The target is 8-oxo-dGTP diphosphatase, an enzyme that hydrolyses an oxidised guanine nucleotide. The site considered here combines exposed loops, several of them carrying acidic residues, with parts of the neighbouring strands and a helix.

The target sequence is: MGHSTVVDELPVENVDGPVLISFERLREEGLCRLDRSVRLTGSLVVLWCAGKCLIVFNRSRQAWELPGGMLDPGESPREAAIRELDEESGQRPDTLDFAGVAQTRGAPDHRPAFLAIYRGQIASPLTFTPNDEISECAWWDPRGDLAGLFPGAAALARLCQ

The starting design is a helical minibinder of 66 residues: MKRLSELSPEERREYWKRKTFERKKKRIKKRYEELKKKGKEKGLDNLEEIADKYNFNPEYLKLLYG

The binder's first helix runs from target S60, past D132 and E133, to the target loop containing D72 and P73. A binder loop and the third helix lie near target R39 and M70. All structures and binding outcomes described here come from prediction rather than measurement. Each new design is made from the working design, the best obtained up to that point.

The first design substitutes K to A at position 17, in the first helix, where the lysine only grazes target S60. With this substitution, predicted binding holds steady. Alanine is just as marginal against S60, and although binder Y54 gains a backbone hydrogen bond with target G74, the substitution is not kept.

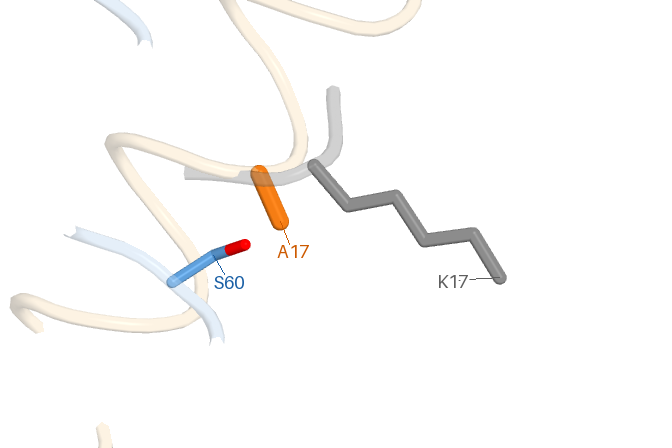
K to A at position 17 beside target S60, with the old side chain in gray, the new one in orange and target residues in blue. The close-ups each come from a single predicted structure, whose polar contacts are dashed; the discussion ignores those that don't recur across predictions.

The second design substitutes F to L at position 56, a loop residue that rests against target P73 and hydrogen bonds through its backbone to target R39. The effect is to lower predicted affinity. Leucine still meets P73, but the hydrogen bond disappears, as does the contact of binder N57 with R39. Leucine may therefore seat the loop differently, and F56 stays.

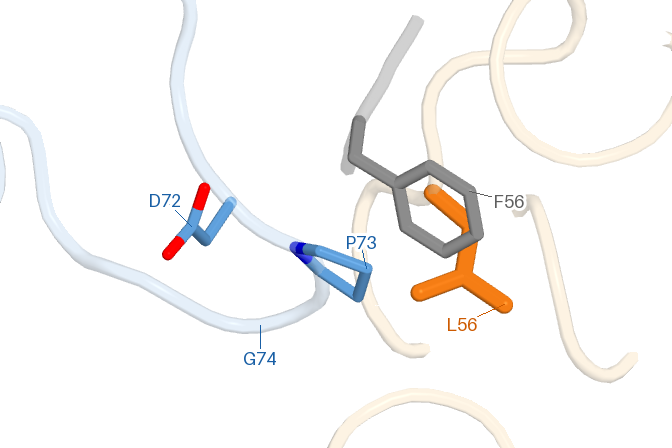
F to L at position 56, with target D72, P73 and G74.

The third design changes the first helix by K to N at position 24, I to N at position 28 and L to R at position 35. The lysine forms a salt bridge with target E133, and both aliphatic residues lie against target P73. Modelled binding is far down relative to the working design, which is retained. The variant cannot be placed reliably on the target. Losing a charge pair together with nonpolar cover for the proline is a plausible cause, but no single substitution can be blamed.

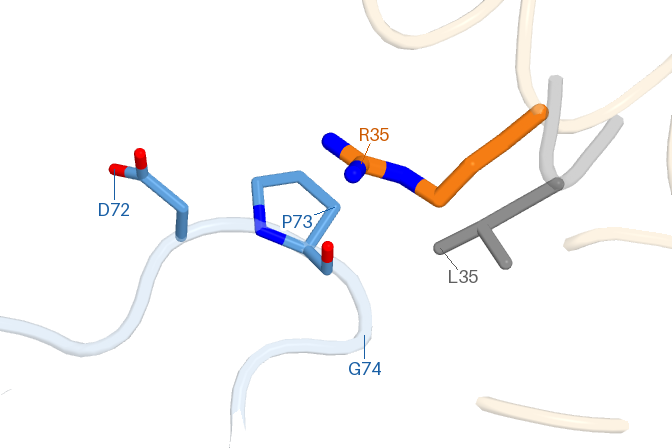
L to R at position 35, overlaid on the earlier design's pose, with target D72, P73 and G74.

The fourth design combines W to Y at position 16, N to L at position 57 and K to E at position 62. The tryptophan, in the first helix, contacts target R59, S60 and D132; the loop asparagine contacts target R39; and the lysine, in the third helix, has no consistent partner. With these substitutions, predicted binding improves greatly, and this becomes the working design.

Binder Y16 keeps the contacts with R59 and D132, L57 reaches target T41 and M70 as well as R39, and E62 remains unengaged. Binder I28 also gains contact with target D72, binder P58 with target R39, and the binder Y54 backbone bonds to target G74. Leucine's broader nonpolar packing could explain the gain, although its share is not isolated.

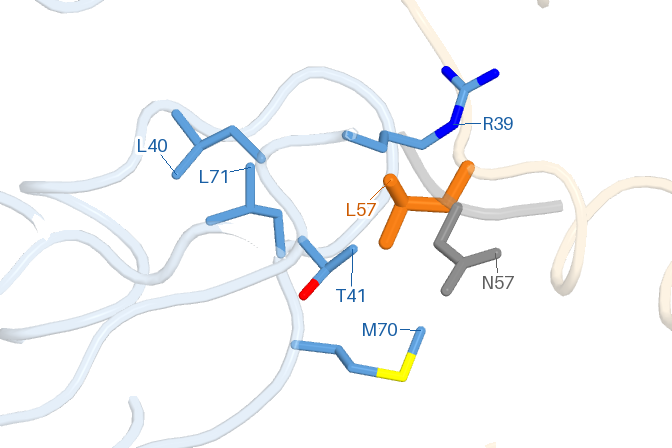
N to L at position 57, with target R39, L40, T41, M70 and L71.

The fifth design substitutes E to S at position 59, where the third helix leans on target M70. This lowers the computed affinity, so E59 is retained. Serine scarcely reaches the methionine, suggesting that the length of glutamate matters, and perhaps also its charge near target R39.

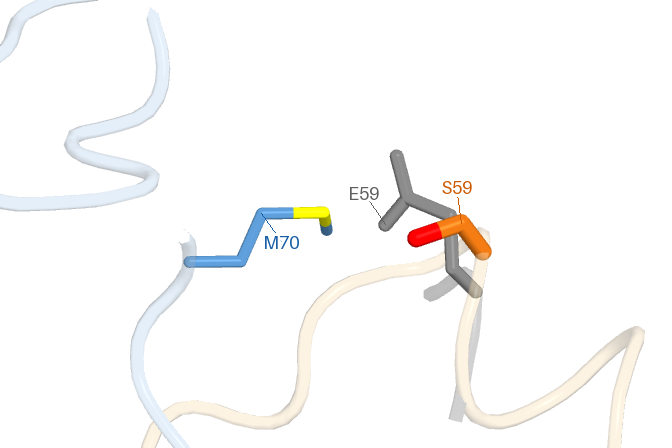
E to S at position 59, with target M70.

The sixth design substitutes Y to H at position 60, also in the third helix. The tyrosine lies across target M70, L71, D72 and P73 and hydrogen bonds to the L71 backbone. Predicted binding is up against the working design, and the substitution is carried forward. Histidine preserves the hydrogen bond and the packing with D72 and P73, while binder Y16 gains a hydrogen bond to target R59 and binder R27 settles against target D72. The smaller ring may supply the same polar link while letting the binder sit more comfortably.

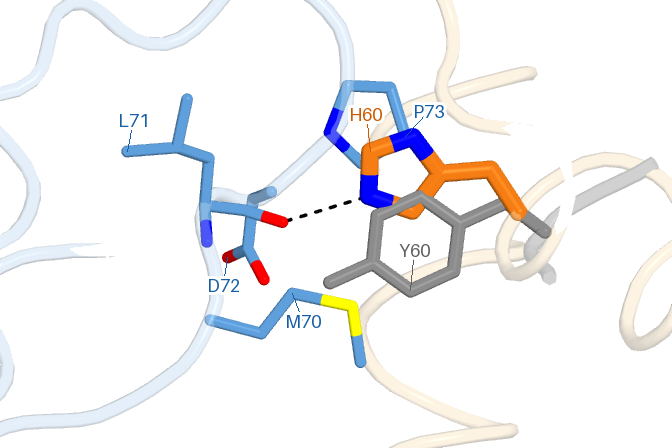
Y to H at position 60, with target M70, L71, D72 and P73.

The seventh design combines K to A at position 17, T to V at position 20 and I to F at position 28, all in the first helix. The lysine now contacts target S60, the threonine target E133, and the isoleucine target D72 and P73. With these substitutions, modelled binding weakens, and none is kept. Alanine nearly loses S60, valine stays against E133, and phenylalanine additionally reaches target M70, but the backbone bond between binder Y54 and target G74 is lost. The bulky ring may disturb the fit around this loop, though the combined change cannot establish that.

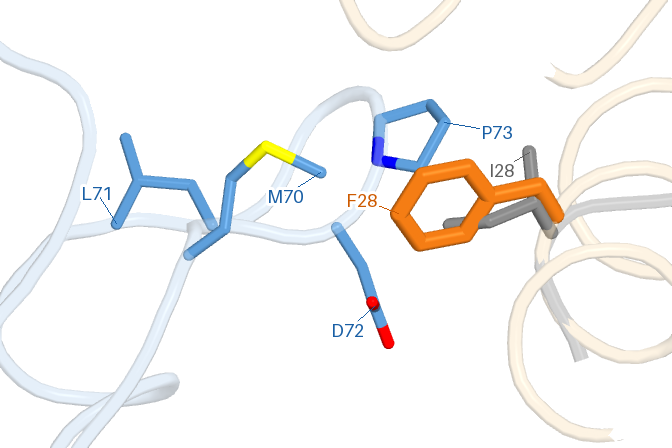
I to F at position 28, with target M70, L71, D72 and P73.

The eighth design substitutes R to K at position 23, L to K at position 35 and E to D at position 59. In the first helix, the arginine forms salt bridges with target E87 and E133 and the leucine touches target P73; the glutamate pairs with target R39 and contacts target M70. Together the substitutions sharply lower predicted affinity, and they are discarded. No dependable binding arrangement emerges. Two of them preserve charge but alter reach, and the other puts a charge beside the proline, so either kind of change could contribute.

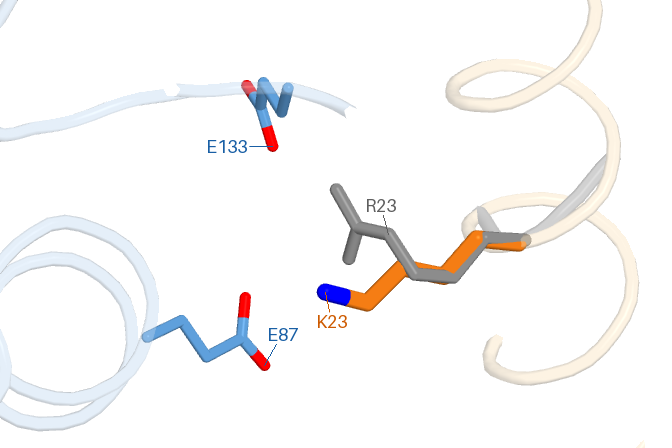
R to K at position 23, with target E87 and E133.

The ninth design substitutes K to R at position 24, R to Y at position 27 and H to I at position 60. The lysine pairs with target E133, and the arginine bridges target D72 and E87 despite the like charge of target R83 nearby. The histidine bonds to the target L71 backbone and rests on D72 and P73. Expected binding falls far below that of the working design, which stands. The complex is too uncertain for contacts to be assigned. Tyrosine cannot form salt bridges and an isoleucine side chain cannot hydrogen bond, which offers a likely explanation without separating the substitutions.

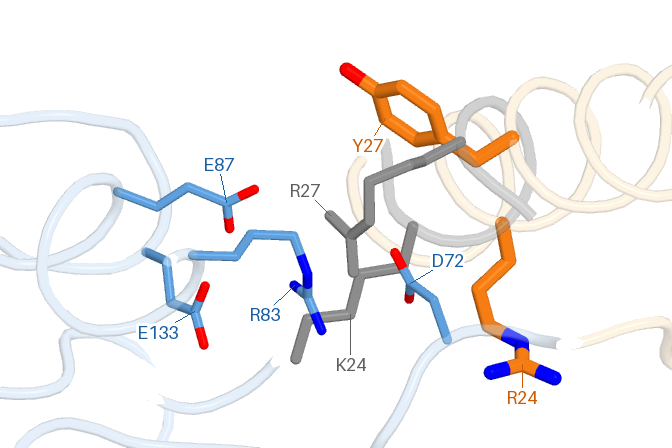
R to Y at position 27 and K to R at position 24, overlaid on the earlier design's pose, with target D72, R83, E87 and E133.

The tenth design substitutes R to V at position 13, early in the first helix, where arginine now touches target Q62. With valine, predicted binding stays about level, and R13 remains. Valine contacts both target S60 and Q62, so this edge of the interface appears not to need a positive charge.

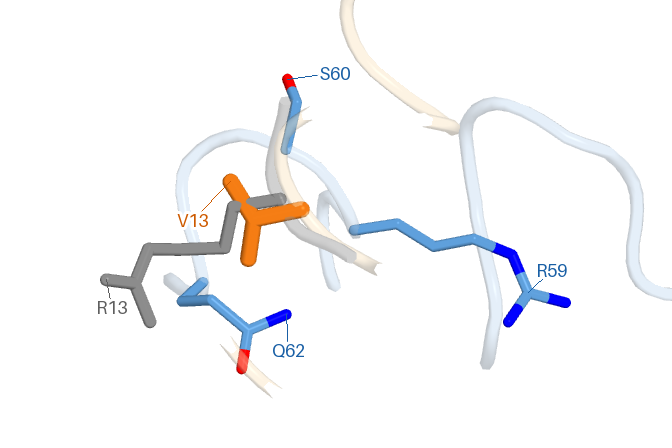
R to V at position 13, with target R59, S60 and Q62.

The eleventh design substitutes I to F at position 28 alone, replacing the side chain that sits against target D72 and P73. This lowers modelled affinity and is not adopted. Phenylalanine keeps those partners and adds target M70, which binder H60 also now touches, so the contacts do not explain the loss. A poorer fit of shape is possible, and this substitution could account for the seventh design's decline.

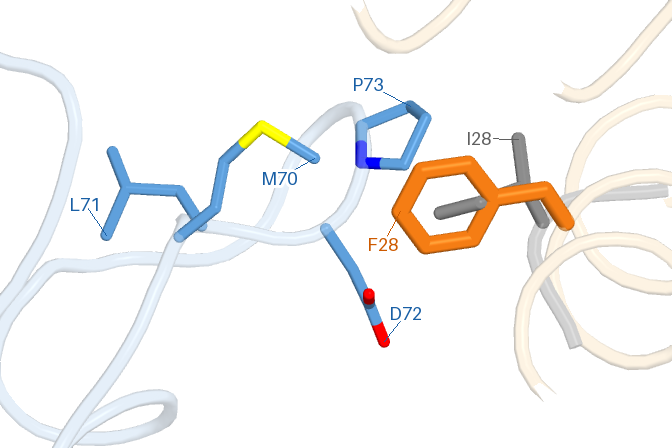
I to F at position 28, with target M70, L71, D72 and P73.

The twelfth design substitutes L to M at position 7, in a loop with no persistent target contact. Computed binding is flat relative to the working design, which keeps L7. Methionine likewise finds no partner, as would be expected for a position outside the interface.

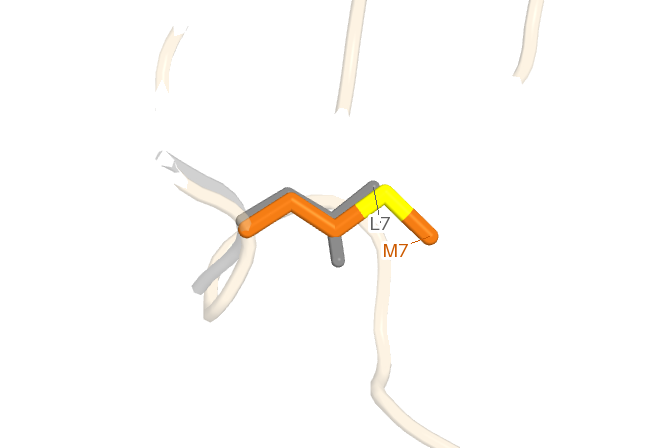
L to M at position 7, with no target residue near enough to be drawn.

The thirteenth design substitutes F to I at position 56, where the loop phenylalanine lies against target P73. With isoleucine, predicted binding improves, and this becomes the working design. The new side chain only brushes P73, but binder E62 gains a salt bridge with target R111 and binder H60 meets target M70. Meanwhile binder L57 and E59 lose M70, and binder I28 loses target D72. The β-branched residue may act indirectly by repositioning the loop and third helix. Leucine had the opposite effect here, although in a different sequence background.

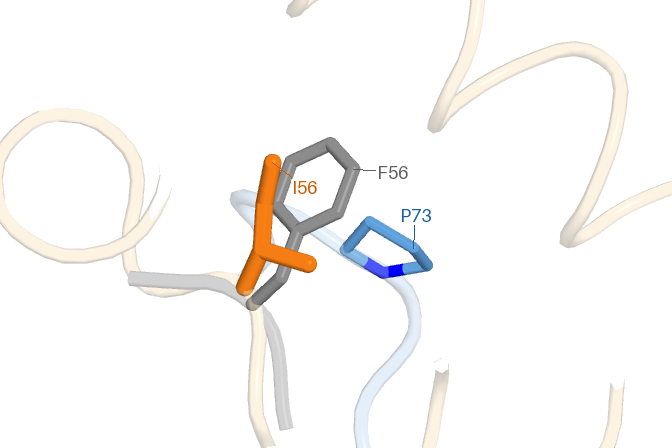
F to I at position 56, with target P73.

The fourteenth design substitutes I to L at position 28, whose remaining partner is target P73. The result is lower predicted affinity, and I28 is retained. Leucine still touches the proline, but neighbouring binder R27 no longer packs against target D72. Together with the phenylalanine result, this suggests that side-chain shape matters here beyond hydrophobicity.

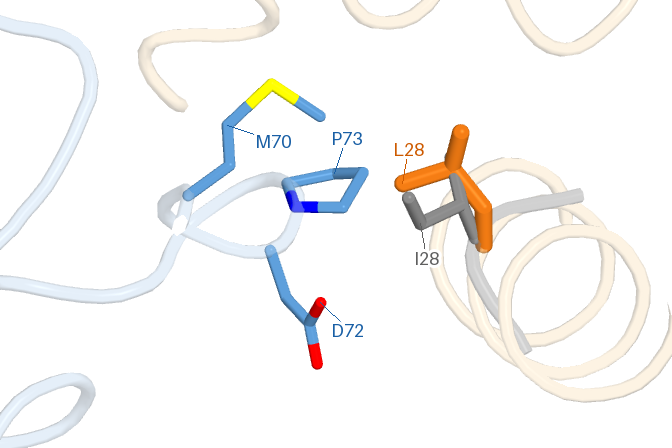
I to L at position 28, with target M70, D72 and P73.

The fifteenth design substitutes K to A at position 17 in the current background, where lysine rests on target S60. Modelled binding is level with the working design, which is left unchanged. Alanine makes only a glancing contact, implying that packing against this serine contributes little.

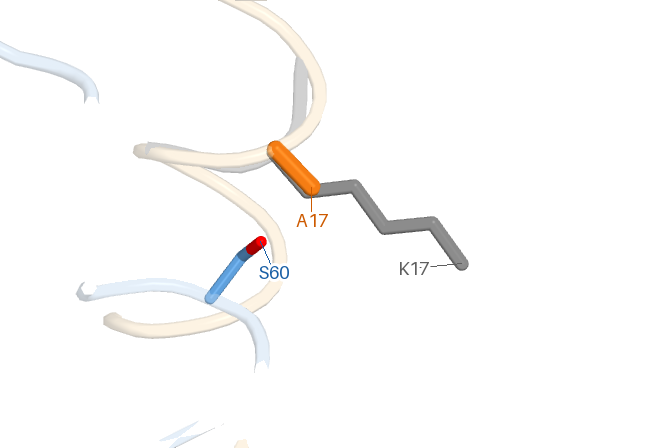
K to A at position 17, with target S60.

The sixteenth design substitutes T to V at position 20, where threonine lies against target E133. With valine, predicted binding holds steady, and T20 stays. The similarly shaped side chain contacts target D132 as well as E133, so the hydroxyl seems dispensable.

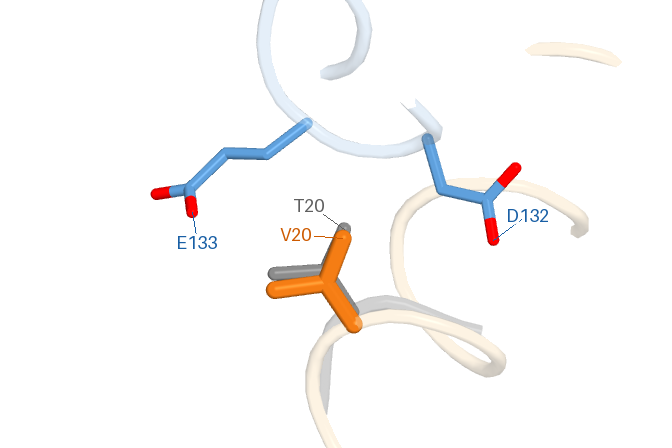
T to V at position 20, with target D132 and E133.

The best design overall is the thirteenth, which carries W to Y at position 16, F to I at position 56, N to L at position 57, Y to H at position 60 and K to E at position 62. It is predicted to bind far better than the starting design, and its interface is modelled with confidence.

Its sequence is: MKRLSELSPEERREYYKRKTFERKKKRIKKRYEELKKKGKEKGLDNLEEIADKYNILPEHLELLYG

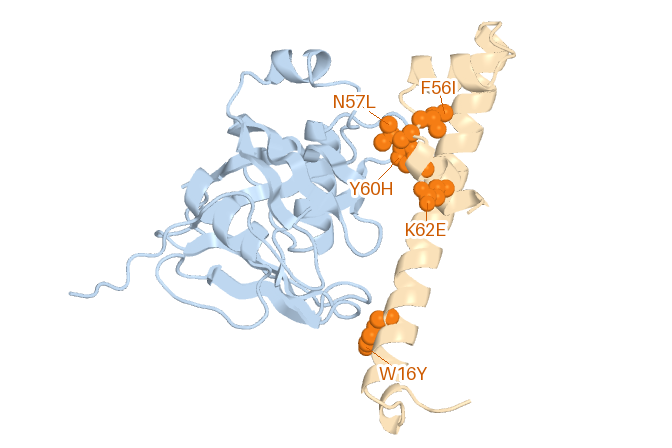
The final complex, with the target in pale blue, the binder in pale orange and side chains that differ from the start as orange spheres.

The predictions favor a binder that surrounds target P73 with well-fitted side chains and matches the charges on either side. Binder I28, R31 and L35 cover the proline, with isoleucine preferred at position 28, while H60 and the Y54 backbone hydrogen bond to the target backbone at L71 and G74. Along the first helix, basic K19, R23, K24 and R27 face the target's acidic D132, E133, D72 and E87, and aromatic Y16 lies against target R59 and D132. On the other side, binder E59 and E62 pair with target R39 and R111, next to a loop in which I56 is favored and L57 contacts target T41.

Binder positions 7, 13, 17 and 20 tolerate the substitutions tried. The predictions disfavor phenylalanine or leucine at position 28, serine at position 59 and, in the starting background, leucine at position 56. The largest predicted losses follow combined changes to the salt-bridging residues and those around target P73, and added contacts alone are no assurance of better predicted binding.